# Tuning a minibinder against ribosome modulation factor

The surface this binder covers is a stretch of helices on ribosome modulation factor from Gammaproteobacteria, where aromatic and aliphatic side chains lie among charged and polar ones. The binder is a 74-residue miniprotein with two helices.

Target sequence: MKRQKRDQTERAFVKGYQAGIEGRSKSLCPHESGLARQQWLNGWRESRMDQWDGYSRLAQVQKITNLHPMSMSG

Starting binder: HSRGRYRRIATEILRLKYMLKILRRMLAAAARNGDVDAVRQIKELISRLERRIADLERELEELRRRRAAEEDDQ

Modelled complex:
Amino acid sequence: MKRQKRDQTERAFVKGYQAGIEGRSKSLCPHESGLARQQWLNGWRESRMDQWDGYSRLAQVQKITNLHPMSMSG
Amino acid sequence: HSRGRYRRIATEILRLKYMLKILRRMLAAAARNGDVDAVRQIKELISRLERRIADLERELEELRRRRAAEEDDQ
Repeated sequence: MKRQKRDQTERAFVKGYQAGIEGRSKSLCPHESGLARQQWLNGWRESRMDQWDGYSRLAQVQKITNLHPMSMSG
Repeated sequence: HSRGRYRRIATEILRLKYMLKILRRMLAAAARNGDVDAVRQIKELISRLERRIADLERELEELRRRRAAEEDDQ
């Protein structure tokens, strides 16, 4: 039982994250209440922060790959 | 048996795939601008991210197999 609930909440987080990356509204959350809803919304919010911090995420990738930072003029 | 490992690995894969999407757009722009150094750097970042994603996908598949085996033992 605890393993099933853990798996469900983990999947809910990932589904929320995916929905946010795809640009879907948080109002489309399929969970009405409980930990599944909470985790879905947490994943959704994290994806939105990642999208808003695009340059910061790119800099983090450059640190991981140990490459020279790139100029990104628009 | 680490807590939240599925969530962390699956979310990281999605995050890196989103970063690949951004990098591919940047590559196209660098190529149009004739920025040879940027093209080289972006191609290297893409290659390293693809390698990292492949590693994470293998870890996630192993975790799925391990959890399936645990459920069969229950």

Every structure and outcome here comes from computation, not from an experiment. Each step makes two edits to the binder and is compared with the working design, the best so far. Edits carry forward only when the step improves on it.

## 1. What do two extra glutamates do?

The edits are p.Gly4Glu, in the opening loop, and p.Asn33Glu, in the first helix. Gly4 grazes target Glu10, while Asn33 has no steady contact.

The calculation strongly disfavors the pair and finds no reliable pose. Placing an acid beside target Glu10 may cause repulsion, though either edit could be responsible.

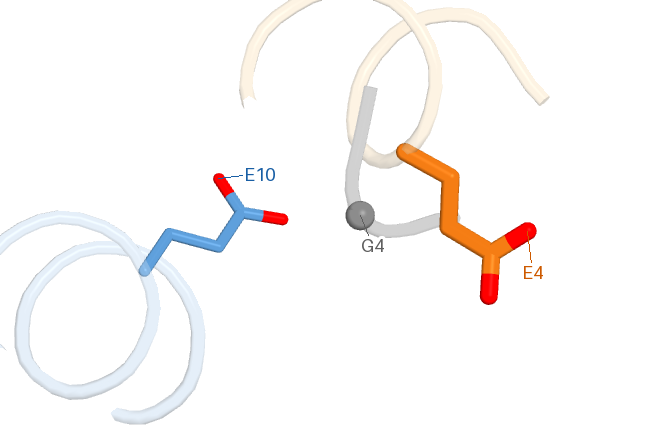
The p.Gly4Glu edit near target Glu10, with the old side chain in gray, the new one in orange and the target in blue. In every panel, a dashed line is a polar contact in that particular model; the description keeps to bonds found in a majority of the models.

## 2. Can a ring stand in for an arginine?

In the second helix, p.Arg48Phe replaces a residue that rests on target Thr65 and hydrogen-bonds to its backbone, and p.Glu70Ala replaces one that brushes target Arg3.

This variant underperforms badly in silico, with no dependable placement. Phenylalanine's side chain cannot donate that hydrogen bond, which may matter.

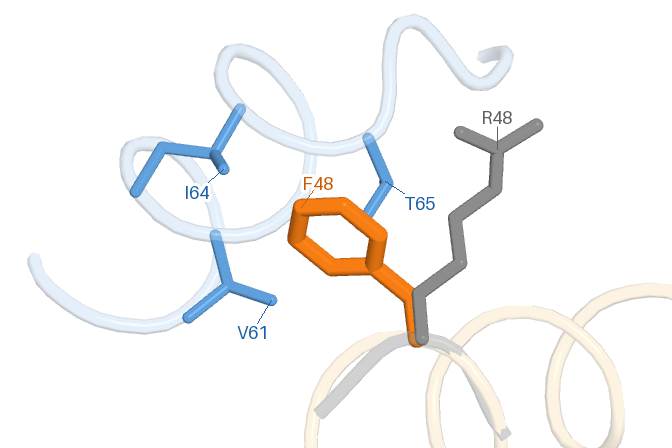
The p.Arg48Phe edit, laid onto the earlier pose, with target Val61, Ile64 and Thr65.

## 3. What happens when one side chain grows and another shrinks?

The first helix receives p.Ala10Ile and the second p.Glu44Ser. Ala10 sits against target Val14, and Glu44 against target Leu67.

A large drop in affinity is expected, and the pose becomes uncertain. Branched isoleucine may crowd Val14, or short serine may give up useful packing.

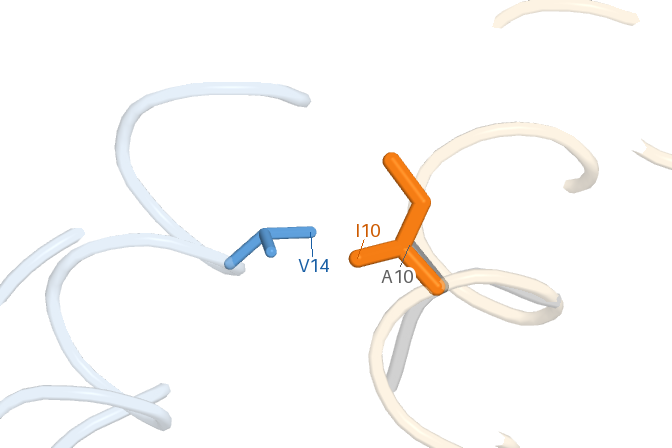
The p.Ala10Ile edit, laid onto the earlier pose, beside target Val14.

## 4. How does removing two charges play out?

With p.Arg7Ala, the first helix loses a long side chain lying on target Phe13. The other edit, p.Asp35Asn, alters a loop residue with no lasting contact.

The pair is predicted to be beneficial and enters the working design. The pose shifts: Ala7 meets target Glu10, binder Thr11 gains target Val14, and Asn35 remains free. Binder Arg3 takes over Phe13 and forms a salt bridge with target Glu46, as binder Arg15 loses its own. Trimming Arg7 plausibly makes room for this rearrangement.

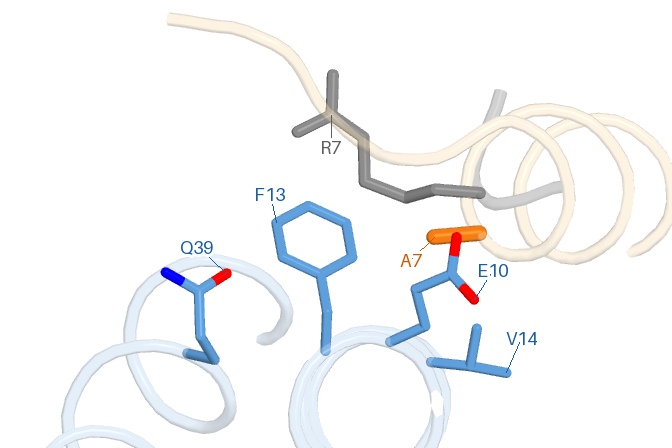
The p.Arg7Ala edit with target Glu10, Phe13, Val14 and Gln39.

## 5. What if the first helix becomes more hydrophobic?

Here p.Thr11Val accompanies p.Tyr18Trp. Thr11 lies against target Phe13, Val14 and Tyr17, and Tyr18 against target Ile21 and Gln51.

The calculation strongly favors this variant, so both edits stay. In a shifted pose, Val11 keeps the same three neighbors, while Trp18 adds target Gly54 and Tyr55. Valine swaps a hydroxyl for a methyl in nonpolar surroundings, and the larger ring probably uses the space over glycine. Their shares of the gain cannot be separated.

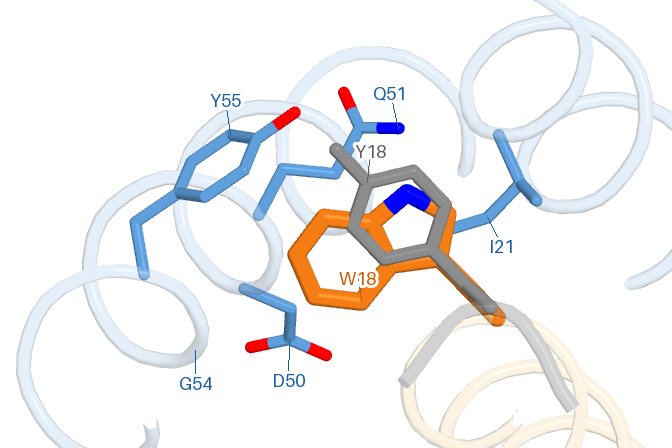
The p.Tyr18Trp edit among target Ile21, Asp50, Gln51, Gly54 and Tyr55.

## 6. How do an acid and an alanine fare near target Val14?

The neighboring edits p.Ala10Glu and p.Val11Ala change residues that both touch target Val14. Val11 also meets target Phe13 and Tyr17.

Together they are predicted to be highly deleterious, and no convincing pose emerges. Adding charge while removing nonpolar bulk probably undermines this hydrophobic patch.

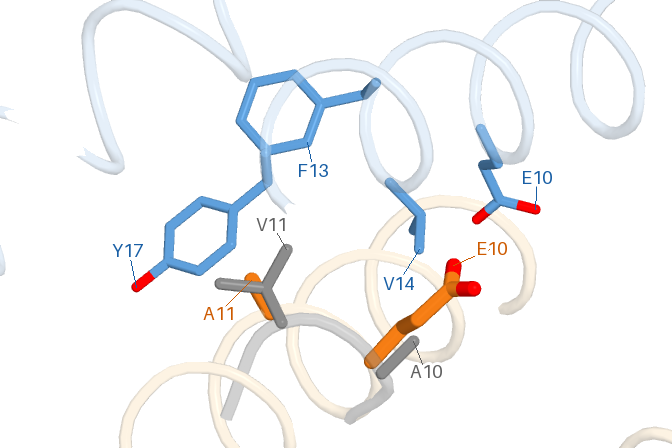
The p.Val11Ala and p.Ala10Glu edits, laid onto the earlier pose, with target Glu10, Phe13, Val14 and Tyr17.

## 7. What does leucine do in the opening loop?

This step pairs p.Arg3Leu with p.Gln41Ser in the second helix. Binder Arg3 contacts target Phe13 and bridges to target Glu46, while Gln41 skims target Thr65.

The change is predicted to be neutral and is not kept. Leu3 holds on to Phe13 without the salt bridge, and Ser41 settles against Thr65. Covering the ring may be enough here, unless the edits offset each other.

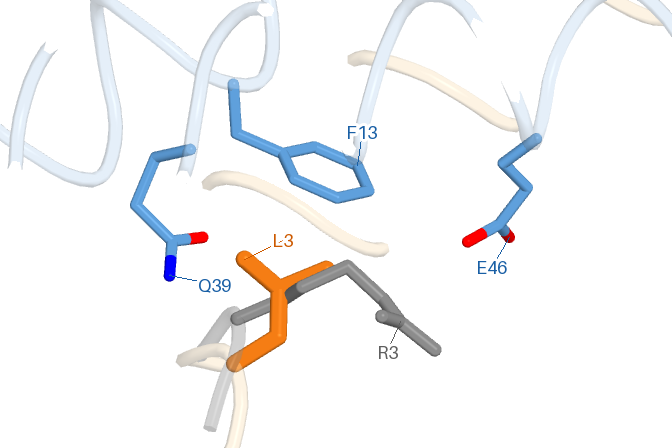
The p.Arg3Leu edit with target Phe13, Gln39 and Glu46.

## 8. What about a new branch point and one less charge?

In the first helix, p.Leu14Ile reshapes a residue touching target Tyr17 and Gln18. In the second, p.Arg67Met replaces the salt-bridge partner of target Asp7 and Glu10.

The variant performs about equally in silico, so the working design stands. Ile14 additionally reaches target Ile21, Met67 only grazes Asp7, and binder Gly4 gains a backbone hydrogen bond to Glu10. These gains may balance the lost bridges.

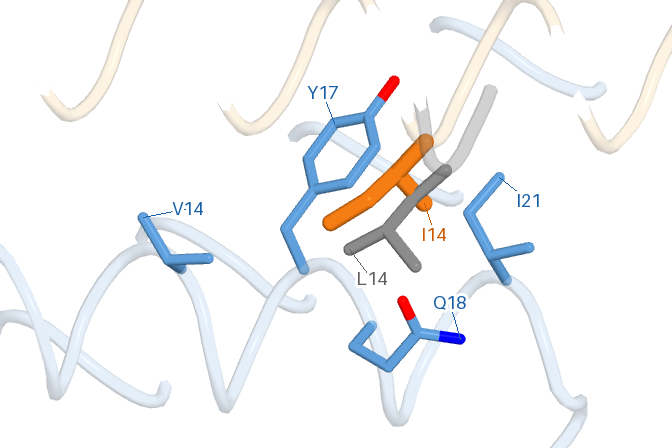
The p.Leu14Ile edit with target Val14, Tyr17, Gln18 and Ile21.

## 9. Can a positive charge move from loop to helix?

The edits p.Arg3Met and p.Leu23Lys affect binder Arg3, on target Phe13 and Glu46, and binder Leu23, on target Leu58.

Affinity is expected to fall sharply. Met3 retains only Phe13, Lys23 has no stable partner, and the pose moves, pulling binder Leu45 off target Val61. Since step 7 tolerates losing Arg3, the likelier cause is a charge replacing a leucine-to-leucine contact.

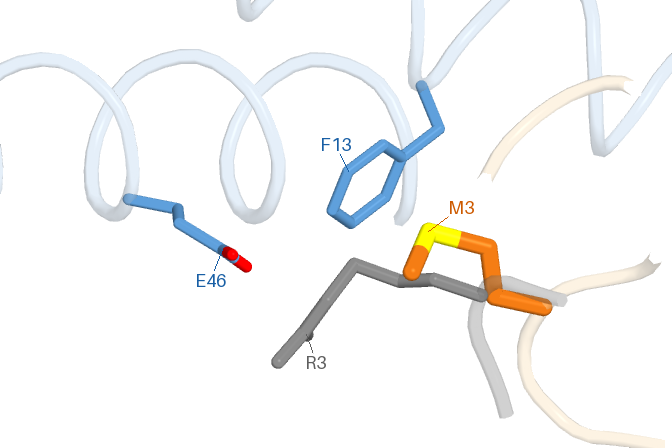
The p.Arg3Met edit with target Phe13 and Glu46.

## 10. How much do residues near the turn matter?

The connecting loop gets p.Asn35Glu and the second helix p.Ala38Ser. Asn35 now brushes target Asn66, while Ala38 has no regular partner.

The calculation shows no real preference, and neither edit carries forward. Glu35 makes no steady contact and Ser38 meets target Thr65, apparently a minor exchange at the interface's edge.

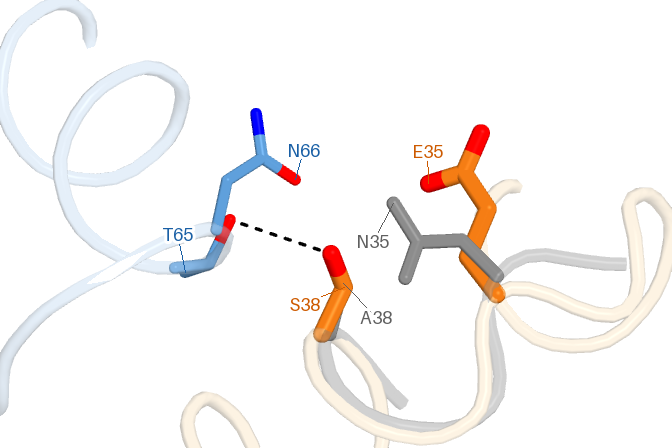
The p.Ala38Ser and p.Asn35Glu edits near target Thr65 and Asn66.

## 11. What do shorter side chains do along the first helix?

Next come p.Trp18Ser and p.Met26Ile. Trp18 spans target Ile21, Gln51, Gly54 and Tyr55, and Met26 reaches target Leu58 and Gln62.

The pair is heavily disfavored by the calculation. Ser18 keeps only Ile21, and Ile26 scarcely reaches Leu58. Binder Arg67 picks up target Arg6, but that seems poor compensation for so much lost packing.

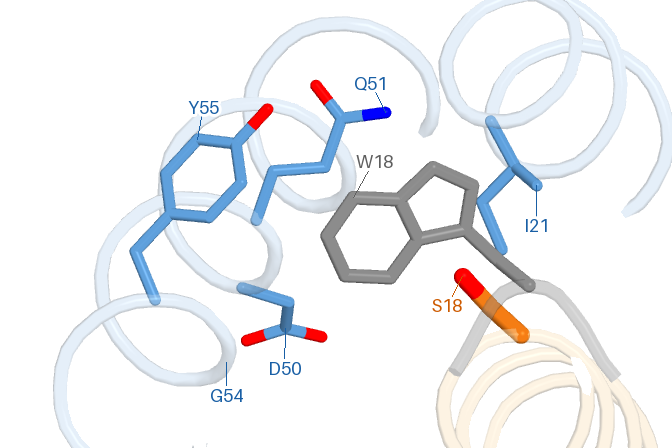
The p.Trp18Ser edit with target Ile21, Asp50, Gln51, Gly54 and Tyr55.

## 12. Do two conservative swaps make a difference?

This time p.Leu14Ile comes with p.Arg15Lys. Leu14 touches target Tyr17 and Gln18, and Arg15 leans on target Asp50.

The combination is expected to enhance affinity and becomes the working design. Ile14 again adds target Ile21, Lys15 contacts both Tyr17 and Asp50, and binder Arg67 gains target Arg6. Slimmer lysine may fit better beside the ring while keeping a positive charge near the acid. Isoleucine may help too, although its step 8 pairing is neutral.

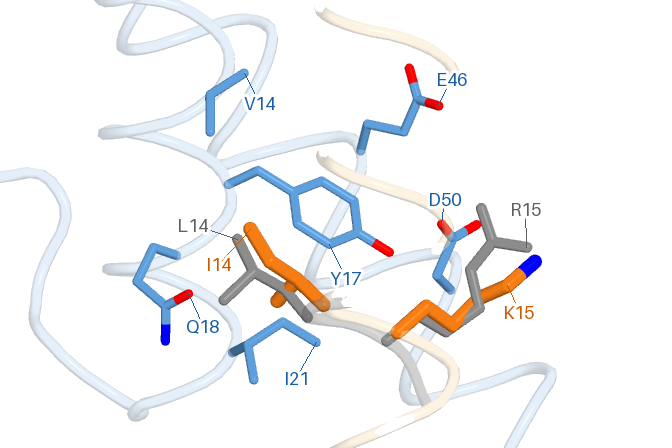
The p.Leu14Ile and p.Arg15Lys edits with target Val14, Tyr17, Gln18, Ile21, Glu46 and Asp50.

## 13. How does the first pair behave on this background?

The edits p.Gly4Glu and p.Asn33Glu return. As before, Gly4 lightly touches target Glu10 and Asn33 is unengaged.

They underperform in silico, though now with a pose to inspect. Neither glutamate finds a steady partner. Binder Arg3 leaves target Phe13 and Glu46 for target Arg6, and Ala7 loses target Glu10, although binder Ile42 gains target Thr65. The losses cluster around position 4, suggesting a disturbed opening loop.

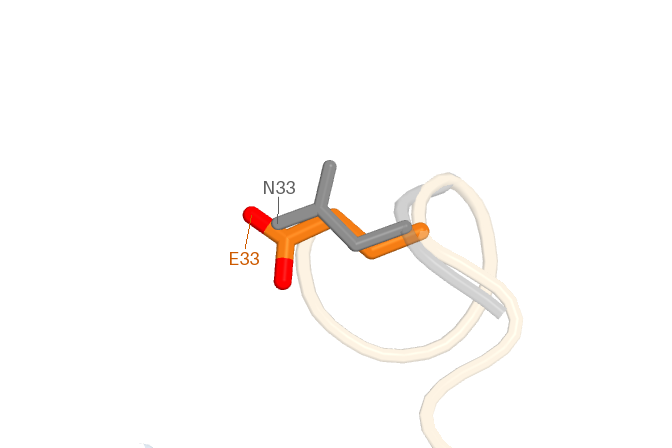
The p.Asn33Glu edit, with no target residue close enough to draw.

## 14. Does a different partner edit change the picture?

Now p.Gly4Glu joins p.Ala29Gln in the first helix. Gly4 is just within reach of target Glu10, and Ala29 has no steady contact.

This variant is predicted to be deleterious. Neither new side chain engages, binder Arg3 trades target Phe13 and Glu46 for target Arg6 and Glu10, and Ala7 again loses Glu10. The repeated pattern points toward the shared edit.

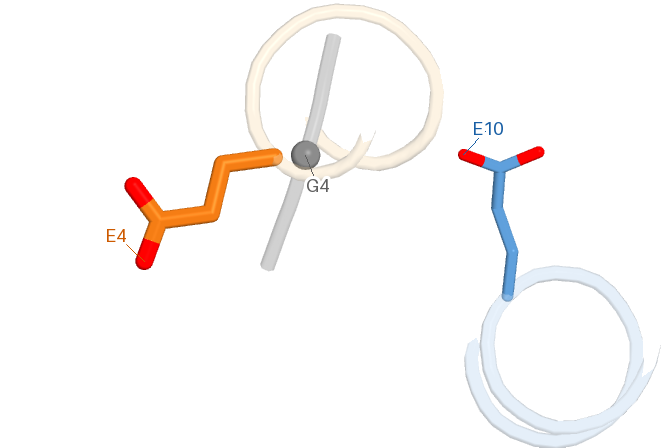
The p.Gly4Glu edit near target Glu10.

## 15. What does a charge do at position 11?

The step combines p.Val11Glu with p.Ile42Leu in the second helix. Val11 nestles against target Phe13, Val14 and Tyr17, whereas Ile42 has no consistent contact.

The edits are expected to reduce affinity. Glu11 keeps only Tyr17 and sits near the like charges of target Glu46 and Asp50. Leu42 meets target Thr65, but binder Ile22 loses target Tyr55. Lost packing and repulsion at position 11 are the probable causes.

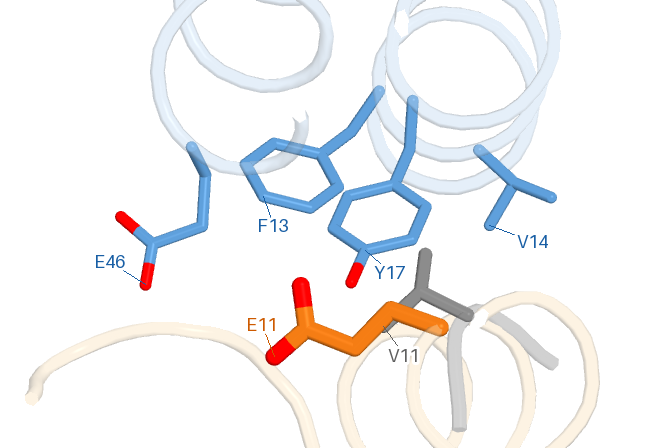
The p.Val11Glu edit with target Phe13, Val14, Tyr17 and Glu46.

## 16. How does the second helix take two swaps?

Here p.Ile42Leu is paired with p.Leu49His. Neither original residue holds a steady target contact in the working design.

The calculation rates the pair as neutral, so it is set aside. Leu42 skims target Val61 and Thr65, and His49 stays unengaged. This tolerance supports blaming Glu11 in step 15.

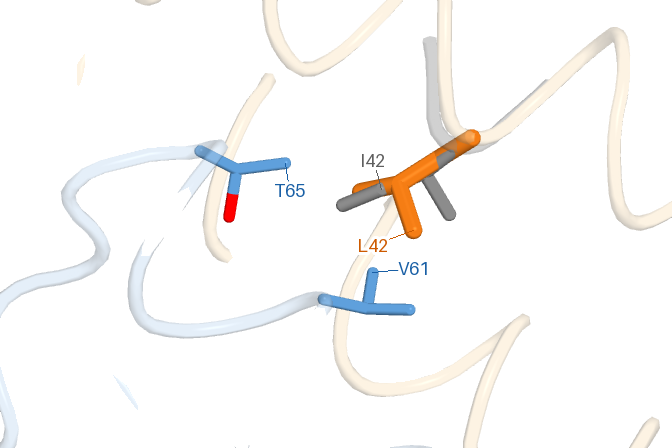
The p.Ile42Leu edit near target Val61 and Thr65.

## 17. What if an acid moves between the binder's ends?

One end receives p.Gly4Glu and the other p.Glu71Ala. The original residues make glancing contacts with target Glu10 and Arg3, respectively.

The variant is disfavored by the calculation. Both light contacts survive, yet binder Arg3 again loses target Phe13 and Glu46, and Ala7 loses target Glu10. The loop may need glycine's flexibility, or may be unsettled by an acid near Glu10.

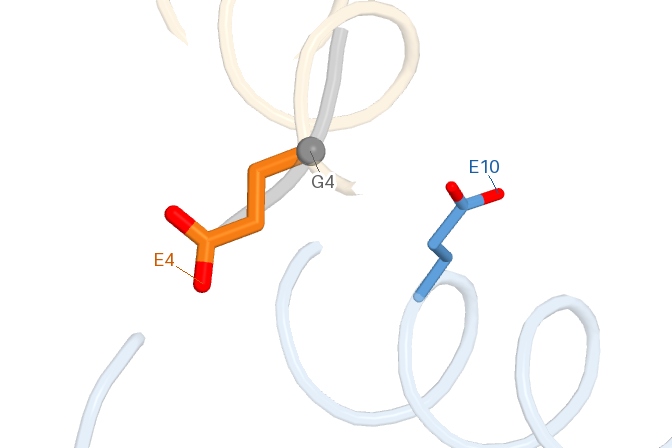
The p.Gly4Glu edit beside target Glu10.

## 18. How does glutamate at position 10 fare with Val11 intact?

The edits are p.Ala10Glu, at a residue resting on target Val14, and p.Ile46Val, at a second-helix residue with no steady contact.

Predicted affinity declines. Binder Glu10 still touches Val14, but the pose shifts: binder Arg3 loses target Phe13 and Glu46, and Tyr6 loses target Glu10. Binder Arg8 now bridges to Glu46 and Ile42 meets target Thr65. As in steps 3 and 6, a larger side chain at position 10 may displace the helix, though it is never tested alone.

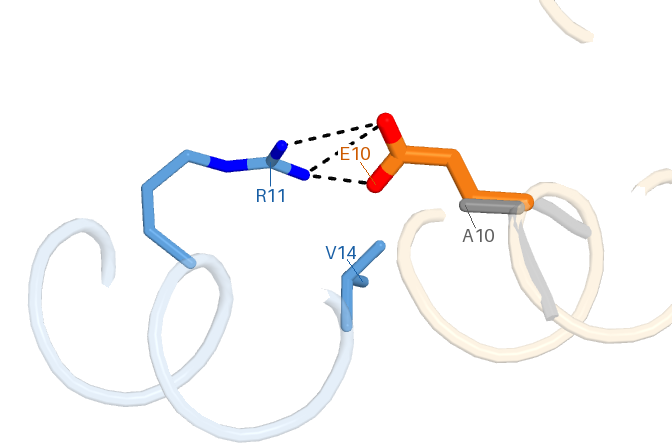
The p.Ala10Glu edit with target Arg11 and Val14.

## 19. What do two earlier edits do together?

This step unites p.Asn33Glu and p.Glu71Ala. Asn33 has no steady partner, and Glu71 grazes target Arg3.

The result is predicted to be neutral, leaving the working design unchanged. Glu33 brushes target Leu67 and His68, and Ala71 disengages. Binder Met26 gains target Met70, and binder Glu70 gains target Arg3. That both edits are tolerated further implicates p.Gly4Glu in steps 13 and 17.

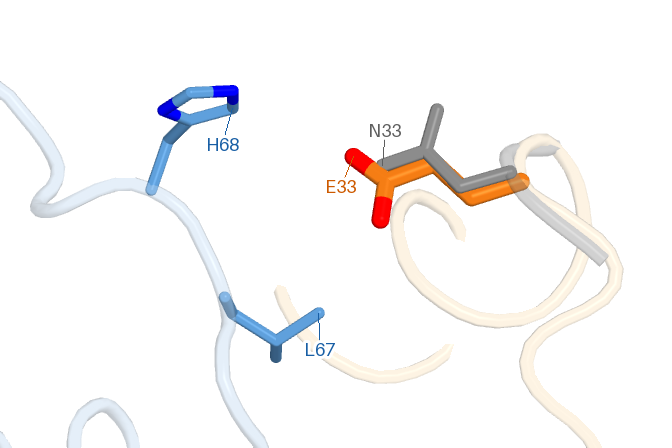
The p.Asn33Glu edit near target Leu67 and His68.

## What does this target want from a binder?

The best design is the one from step 12, carrying p.Arg7Ala, p.Thr11Val, p.Leu14Ile, p.Arg15Lys, p.Tyr18Trp and p.Asp35Asn. It far outperforms the start in silico, with a confidently predicted interface.

Final binder: HSRGRYARIAVEIIKLKWMLKILRRMLAAAARNGNVDAVRQIKELISRLERRIADLERELEELRRRRAAEEDDQ

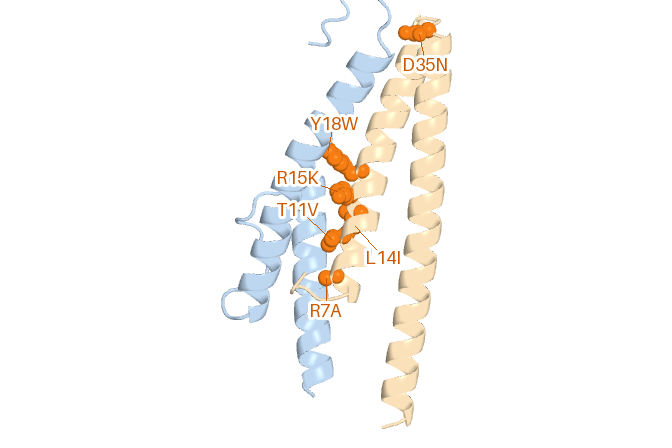
The final complex, with the target in pale blue, the binder in pale orange and side chains that differ from the start as orange spheres.

The predictions favor an interface carried mainly by the binder's first helix, although every preference is inferred from paired edits. Small alanines suit positions 7 and 10, against target Glu10 and Val14. Nonpolar valine at 11 fits target Phe13, Val14 and Tyr17, while isoleucine at 14 and lysine at 15 share Tyr17 and reach target Ile21 and Asp50, respectively. A large aromatic at 18 covers target Ile21, Gln51, Gly54 and Tyr55. Hydrophobic residues at 19, 22 and 23 meet target Leu58, and methionine at 26 extends to target Val61 and Gln62.

Binder positions 33, 35, 38, 41, 42 and 49 look more forgiving, and the salt bridges from binder Arg3 and Arg67 each appear replaceable. The calculations argue against glutamate at binder positions 4, 10 and 11, lysine at 23, and shrinking the side chains at 11, 18 and 26.